Engineer: The target is a DUF995 domain-containing protein from Phyllobacterium: MAQDASWPTVTEEDLRKAITGTTLTGEVKAEPPFNFSEFLASDGKSRGKMIECCKPEQVVTKGMSYAGEWTLEKDSLCLTYEGEEQKICWRLQVKGDRFRMVDHQFGRVGEGQIRPGNPDNL

The starting design is a 64-residue minibinder: DMDLKPVLKDLRRFVKKAVKEKGRDKEAVKKMAIKDYKKVYGEEPNGVVLFFIDRNIDYVLRNQ

Co-folded model of the target and the binder:
Amino acid sequence: MAQDASWPTVTEEDLRKAITGTTLTGEVKAEPPFNFSEFLASDGKSRGKMIECCKPEQVVTKGMSYAGEWTLEKDSLCLTYEGEEQKICWRLQVKGDRFRMVDHQFGRVGEGQIRPGNPDNL
Amino acid sequence: DMDLKPVLKDLRRFVKKAVKEKGRDKEAVKKMAIKDYKKVYGEEPNGVVLFFIDRNIDYVLRNQ
Repeated sequence: MAQDASWPTVTEEDLRKAITGTTLTGEVKAEPPFNFSEFLASDGKSRGKMIECCKPEQVVTKGMSYAGEWTLEKDSLCLTYEGEEQKICWRLQVKGDRFRMVDHQFGRVGEGQIRPGNPDNL
Repeated sequence: DMDLKPVLKDLRRFVKKAVKEKGRDKEAVKKMAIKDYKKVYGEEPNGVVLFFIDRNIDYVLRNQ
């Protein structure tokens, strides 16, 4: 496998510049997988929507909307959802307008694109 | 759209109950949490709900 087209090593500050005020749109490799769109506002708040993908009978209007807070801790993006007390953190890799979410135990668990602003009006 | 906030509160409750009754058997805990979800919500959990059930199982077991 060609590998590893290596993604650049980035600092926390580079990550902050890349994702603050942007919308991450992508897929989580859950079972079954789902799509998400999540706006990371400059004040540290997050808002988003999650929709189970790939099921032909799924009604699009059955998405699940949420709000929360985001922070960066070194190379990890951490999200705290309203309704939960603990945060979830993933190592965030970025290259151009793309991102990957990496779990230290299970590897790459999500991926997608970084879109400027709030194009989905979240 | 369905608001995820109250769902997450219920999932944590279902998982804590299931861990108390089934111990550290993740498969048994998950089956019980799904059963309680279906009882309260009247439907099968979708992929987002299942994702957060799994996450809550890992969290509750890690903090015992």

How does it sit?

Analyst: The structures are modeled, so every effect on binding is a prediction rather than a measurement. The binder's opening loop and helix 1 run along target G63 to Y66, pairing backbone to backbone, and reach the acidic E82 to Q86 loop. From helix 3, binder V48, F51 and F52 cover a hydrophobic patch including target F34, M50, M64 and Y81.

Engineer: The first candidate is R12Y, in helix 1. The arginine salt-bridges target E85 and hydrogen-bonds to Q86. Is tighter binding predicted?

Analyst: No, about as tight. Tyrosine rests against E85 without either polar link, suggesting they are dispensable here. The starting design remains the parent sequence.

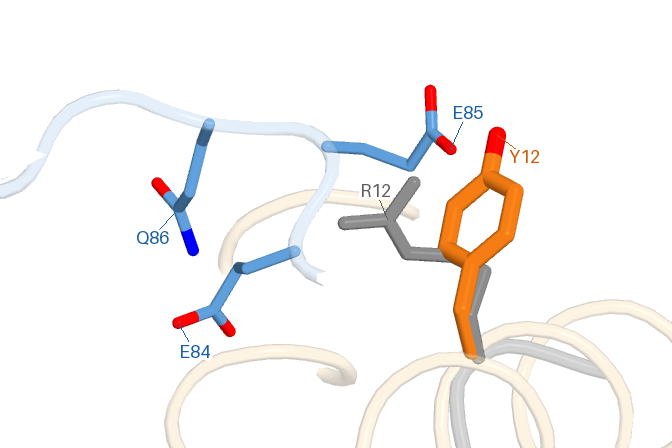
R12Y near target E84, E85 and Q86, with the old side chain gray, the new orange and target residues blue. Here and below, any dashes link polar atoms that lie close in one sampled model; the text counts only contacts that most of the models share.

Engineer: In helix 3, N56 hydrogen-bonds to target E84. Does N56K make a better binder?

Analyst: Yes, in the prediction. Lysine forms salt bridges with target E84 and E85, and binder R55, D58 and Y59 gain contacts. A positive charge plausibly suits this acidic loop. N56K joins the parent sequence.

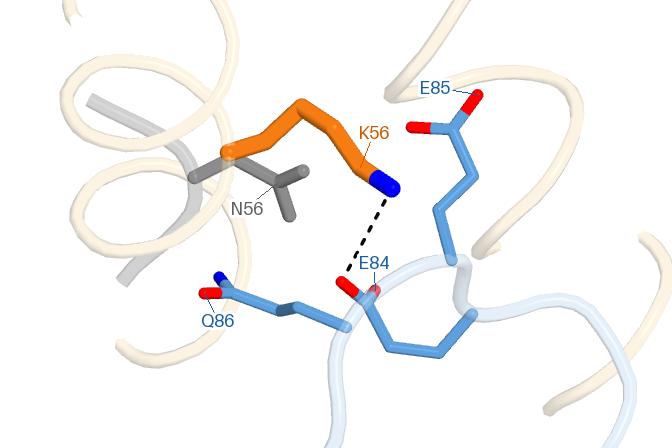
N56K with target E84, E85 and Q86.

Engineer: L8, in helix 1, lies against target G83 and E84. True or false: L8E should favor binding.

Analyst: False; it is predicted to disfavor binding strongly. Glutamate finds no stable contact, and binder M2 and V49 lose target M64. The acidic loop probably repels a carboxylate placed where a leucine was sheltered.

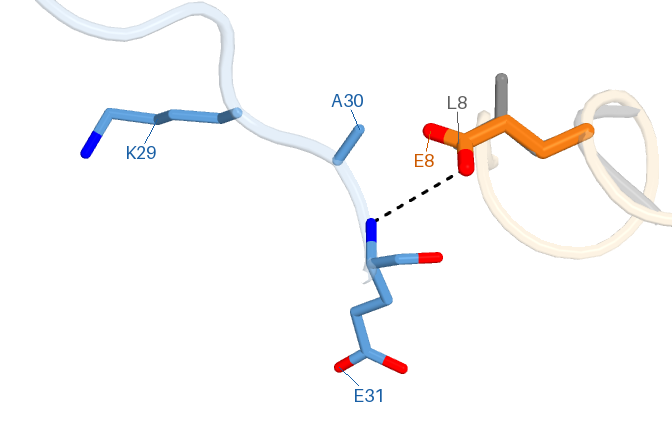
L8E, with the old binder overlaid on the new pose, near target K29, A30 and E31.

Engineer: Next is P45A+G47A+R55Q+D58A. Loop residue P45 has no steady contact. In helix 3, G47 grazes target P32, F34 and E52; R55 meets I88 and F106, salt-bridges D103 and hydrogen-bonds to Q105; D58 touches F106. Is modeled binding tighter?

Analyst: Yes, tighter. A45 stays free, while A47 settles onto target P32, F34 and E52, its backbone hydrogen-bonding to E52. Q55 keeps I88 and F106 and makes a backbone hydrogen bond to Q86. A58 contacts Q105 and F106, and binder R62 bonds to Q105. Alanines may steady the helix and fit closely, but no mutation can be credited alone. All four enter the parent sequence.

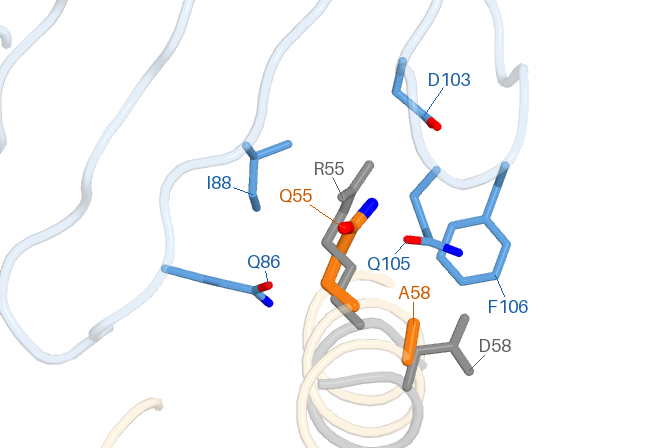
R55Q and D58A with target Q86, I88, D103, Q105 and F106.

Engineer: Consider D3K+A18G+K35E+K56E. D3 skims target S65, A18 and K35 have no steady contact, and K56 salt-bridges E84. Is this expected to be a better binder?

Analyst: No, about the same, so the parent sequence stays. E56 sits near the like charge of target E84 but hydrogen-bonds to Q86. Helix 1 loses contacts with the acidic loop, while binder M2 and L4 gain others. These may offset each other, so a positive charge at 56 seems not to be essential.

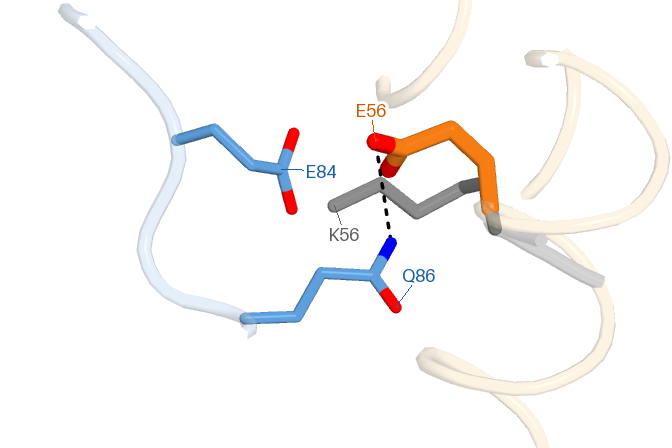
K56E with target E84 and Q86.

Engineer: In L4R+K9Y+R12Y+K56V, the original L4 lies on target M64 and Y66, K9 on G83, R12 on G83 and E85, and K56 pairs with E84. True or false: the predictions favor this.

Analyst: False; they strongly disfavor it, and yield no reliable binding mode. Arginine in a hydrophobic site is a plausible cause, but the mutations aren't separated.

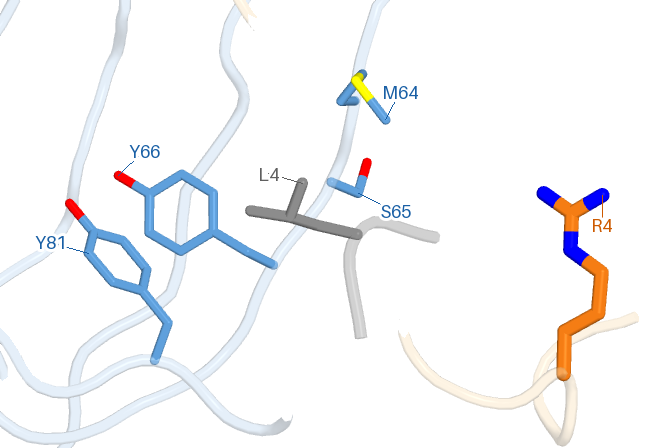
L4R, overlaid on the earlier design's pose, with target M64, S65, Y66 and Y81.

Engineer: V29, in helix 2, has no lasting target contact. Should V29I bind more tightly?

Analyst: No, predicted binding is about equal. Isoleucine doesn't engage the target either.

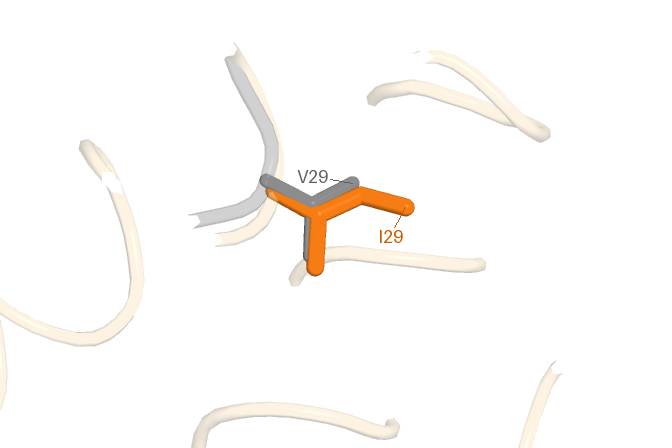
V29I, with no target residue close enough to draw.

Engineer: Now L4I+R12H+E43I+F52Y. L4 and R12 sit as before, loop residue E43 salt-bridges target K62, and F52 covers M50, Y81 and I88. A better binder?

Analyst: No, a worse one by prediction. I4 keeps its site and Y52 adds a hydrogen bond to target Y81, but H12 and I43 hold nothing, and binder L8 and K9 leave G83. Losing both salt bridges may contribute, although R12Y alone was tolerated earlier.

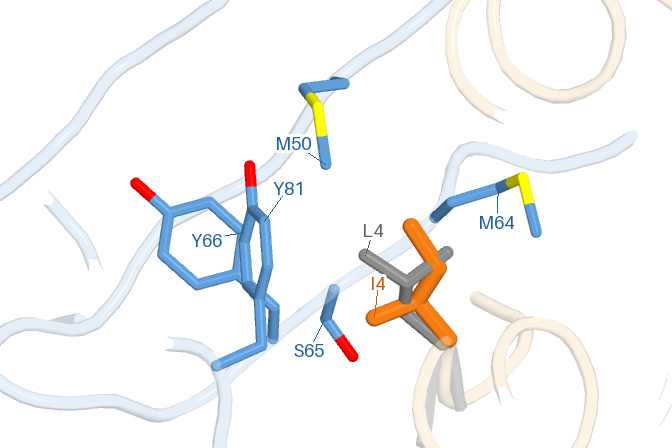
L4I with target M50, M64, S65, Y66 and Y81.

Engineer: L4I+E43W+F51L+Q55N again changes L4, on target M64 and Y66, and E43, paired with K62. F51 touches F34, W90 and R108, and Q55 touches Q86, I88 and F106. True or false: this would favor binding.

Analyst: False; computed binding is far weaker. I4 holds on, but W43 only brushes target K62, L51 loses W90, and N55 hardly reaches its neighbors. The shorter side chains at 51 and 55 may leave the interface underfilled.

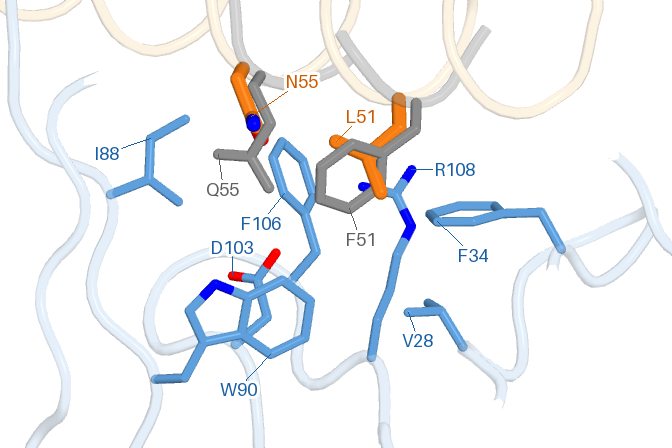
F51L and Q55N with target V28, F34, I88, W90, D103, F106 and R108.

Engineer: What about M2Q+N46H+V48I+K56H? M2 rests on target M64, N46 skims E52, K62 and M64, V48 nestles among F34, M50 and M64, and K56 pairs with E84. Is it predicted to bind more tightly?

Analyst: No, much less tightly. Q2 keeps its backbone bonds but loses target M64, as does binder V49. H46 only grazes E52, H56 hydrogen-bonds to E84, and I48 keeps valine's partners. Poorer coverage of M64, or crowding by the larger isoleucine, could be responsible.

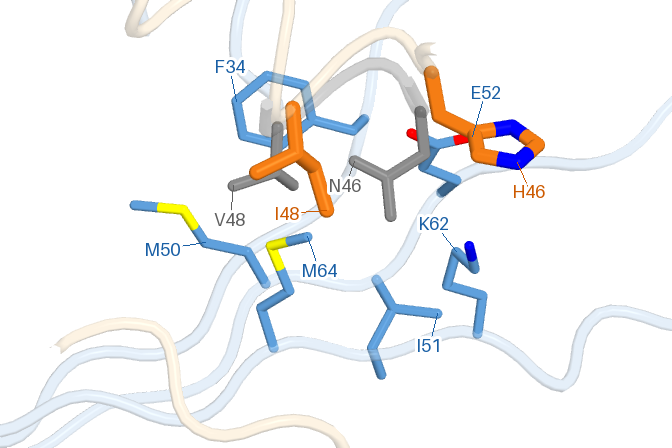
V48I and N46H with target F34, M50, I51, E52, K62 and M64.

Engineer: D54, in helix 3, touches target F106 and salt-bridges R108. Does D54I make a better binder?

Analyst: No, the prediction is worse. Isoleucine keeps F106 but loses R108, while binder Q55 loses its bond to Q86 and A58 leaves Q105. The charge pair likely helps seat this stretch of helix.

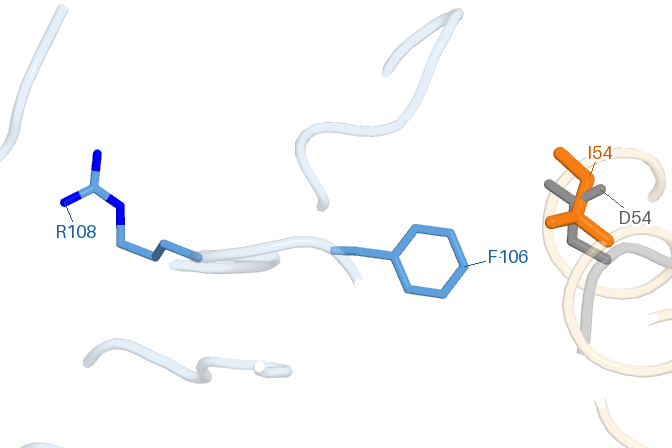
D54I with target F106 and R108.

Engineer: Take L8I+E43R+K56I+R62G. L8 lies on target Y81 and G83, E43 pairs with K62, K56 pairs with E84, and binder R62 hydrogen-bonds to Q105. True or false: binding should benefit.

Analyst: False; it is predicted to suffer greatly. The binder shifts, putting I8 on target A30 and R43 faintly against Q105. I56 and G62 hold nothing, and binder D1 leaves target K49 and G63. Removing several polar anchors together may let it slide.

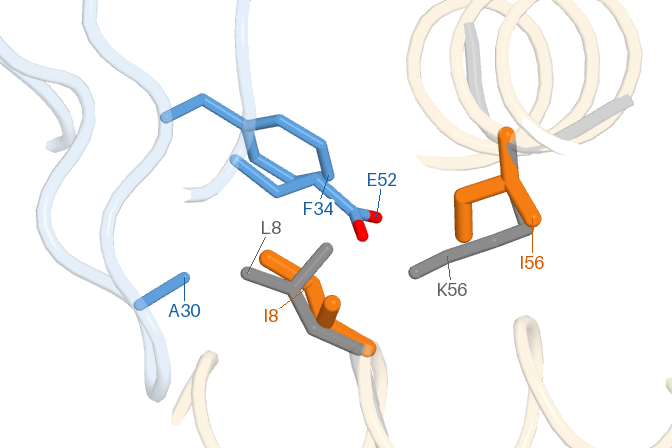
L8I and K56I, with the old binder overlaid on the new pose, near target A30, F34 and E52.

Engineer: R13, in helix 1, makes no steady contact. Does R13V tighten binding?

Analyst: No, modeled binding is about as tight. Valine also stays off the target.

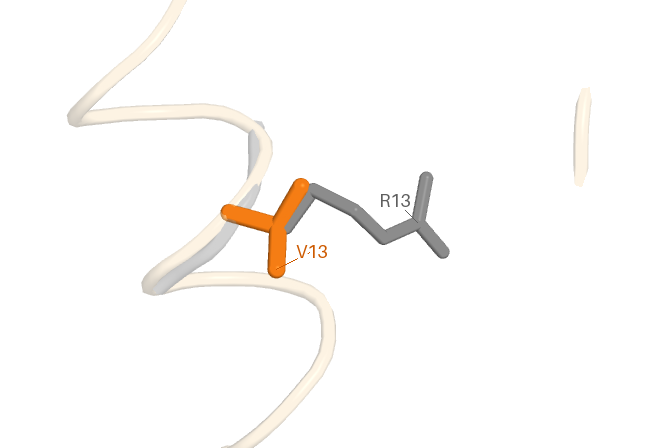
R13V, with no target residue within drawing range.

Engineer: Next, D1A+L4V+L8E+V48H. D1 salt-bridges target K49 and bonds to G63. L4 covers M64 and Y66, L8 covers Y81 and G83, and V48 covers F34, M50 and M64. Is this a better binder?

Analyst: No, a far worse one in the prediction, with no dependable placement on the target. L8E was already damaging alone, and a polar histidine probably fits the hydrophobic patch poorly.

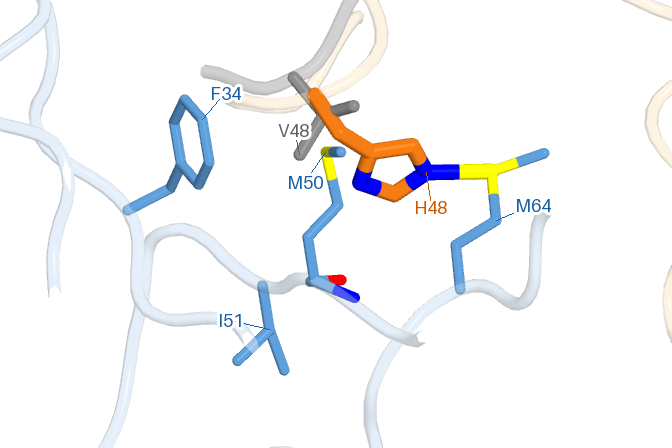
V48H with target F34, M50, I51 and M64.

Engineer: Binder K31, in helix 2, has no stable target partner. True or false: K31E would favor binding.

Analyst: False; predicted binding is essentially unaffected. Glutamate finds no partner either, which likely explains why reversing the charge matters little.

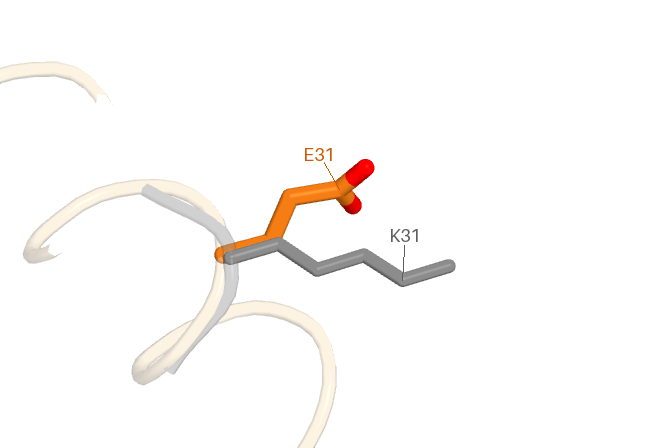
K31E, with no target residue near enough to show.

Engineer: A18, in helix 1, doesn't engage the target. Is A18G alone expected to bind more tightly?

Analyst: No, about as tightly. Glycine can loosen a helix, but it gains no contact and shows no clear cost here.

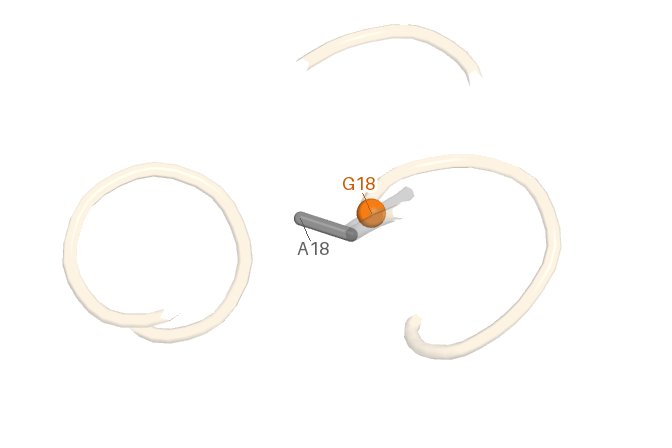
A18G, with no target residue close enough to draw.

Engineer: Binder I34, in helix 2, lacks steady target contact. Does I34K make a better binder?

Analyst: No, computed binding is much the same. Lysine doesn't engage the target either.

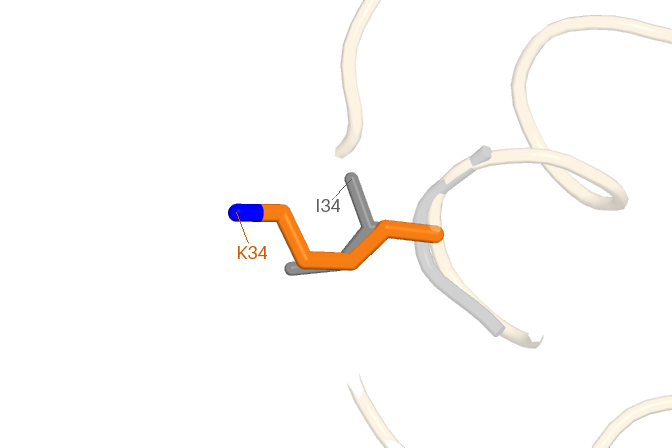
I34K, with no target residue within drawing range.

Engineer: Which design is best overall?

Analyst: The one carrying P45A+G47A+R55Q+N56K+D58A, predicted to bind far better than the start, with a confidently modeled interface: DMDLKPVLKDLRRFVKKAVKEKGRDKEAVKKMAIKDYKKVYGEEANAVVLFFIDQKIAYVLRNQ

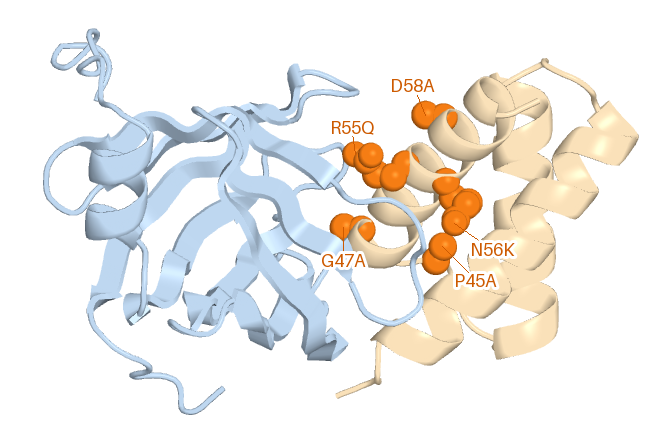
The final complex, with the target pale blue, the binder pale orange and side chains that differ from the start as orange spheres.

Engineer: So what does this target want from a binder?

Analyst: The predictions favor hydrophobic binder residues at M2, L4, L8 and V48 and aromatic ones at F51 and F52, covering target F34, M50, M64, Y66, Y81 and W90, with backbone pairing at G63 and S65. Around that core, they favor acidic D54 facing target R108 and K56 facing E84, though glutamate at 56 was tolerated alongside other mutations. Binder A47, Q55 and A58 are favored as part of a group, and the pairing of binder D1 and E43 with target K49 and K62 looks worth keeping.

The clearest things to avoid are an acid at binder position 8 and isoleucine in place of D54. Polar residues at 4 or 48 and shorter ones at 51 or 55 are suspect too, though only on evidence from combined mutations. Substitutions at binder 13, 18, 29, 31 and 34, off the interface, leave predicted binding about where it was.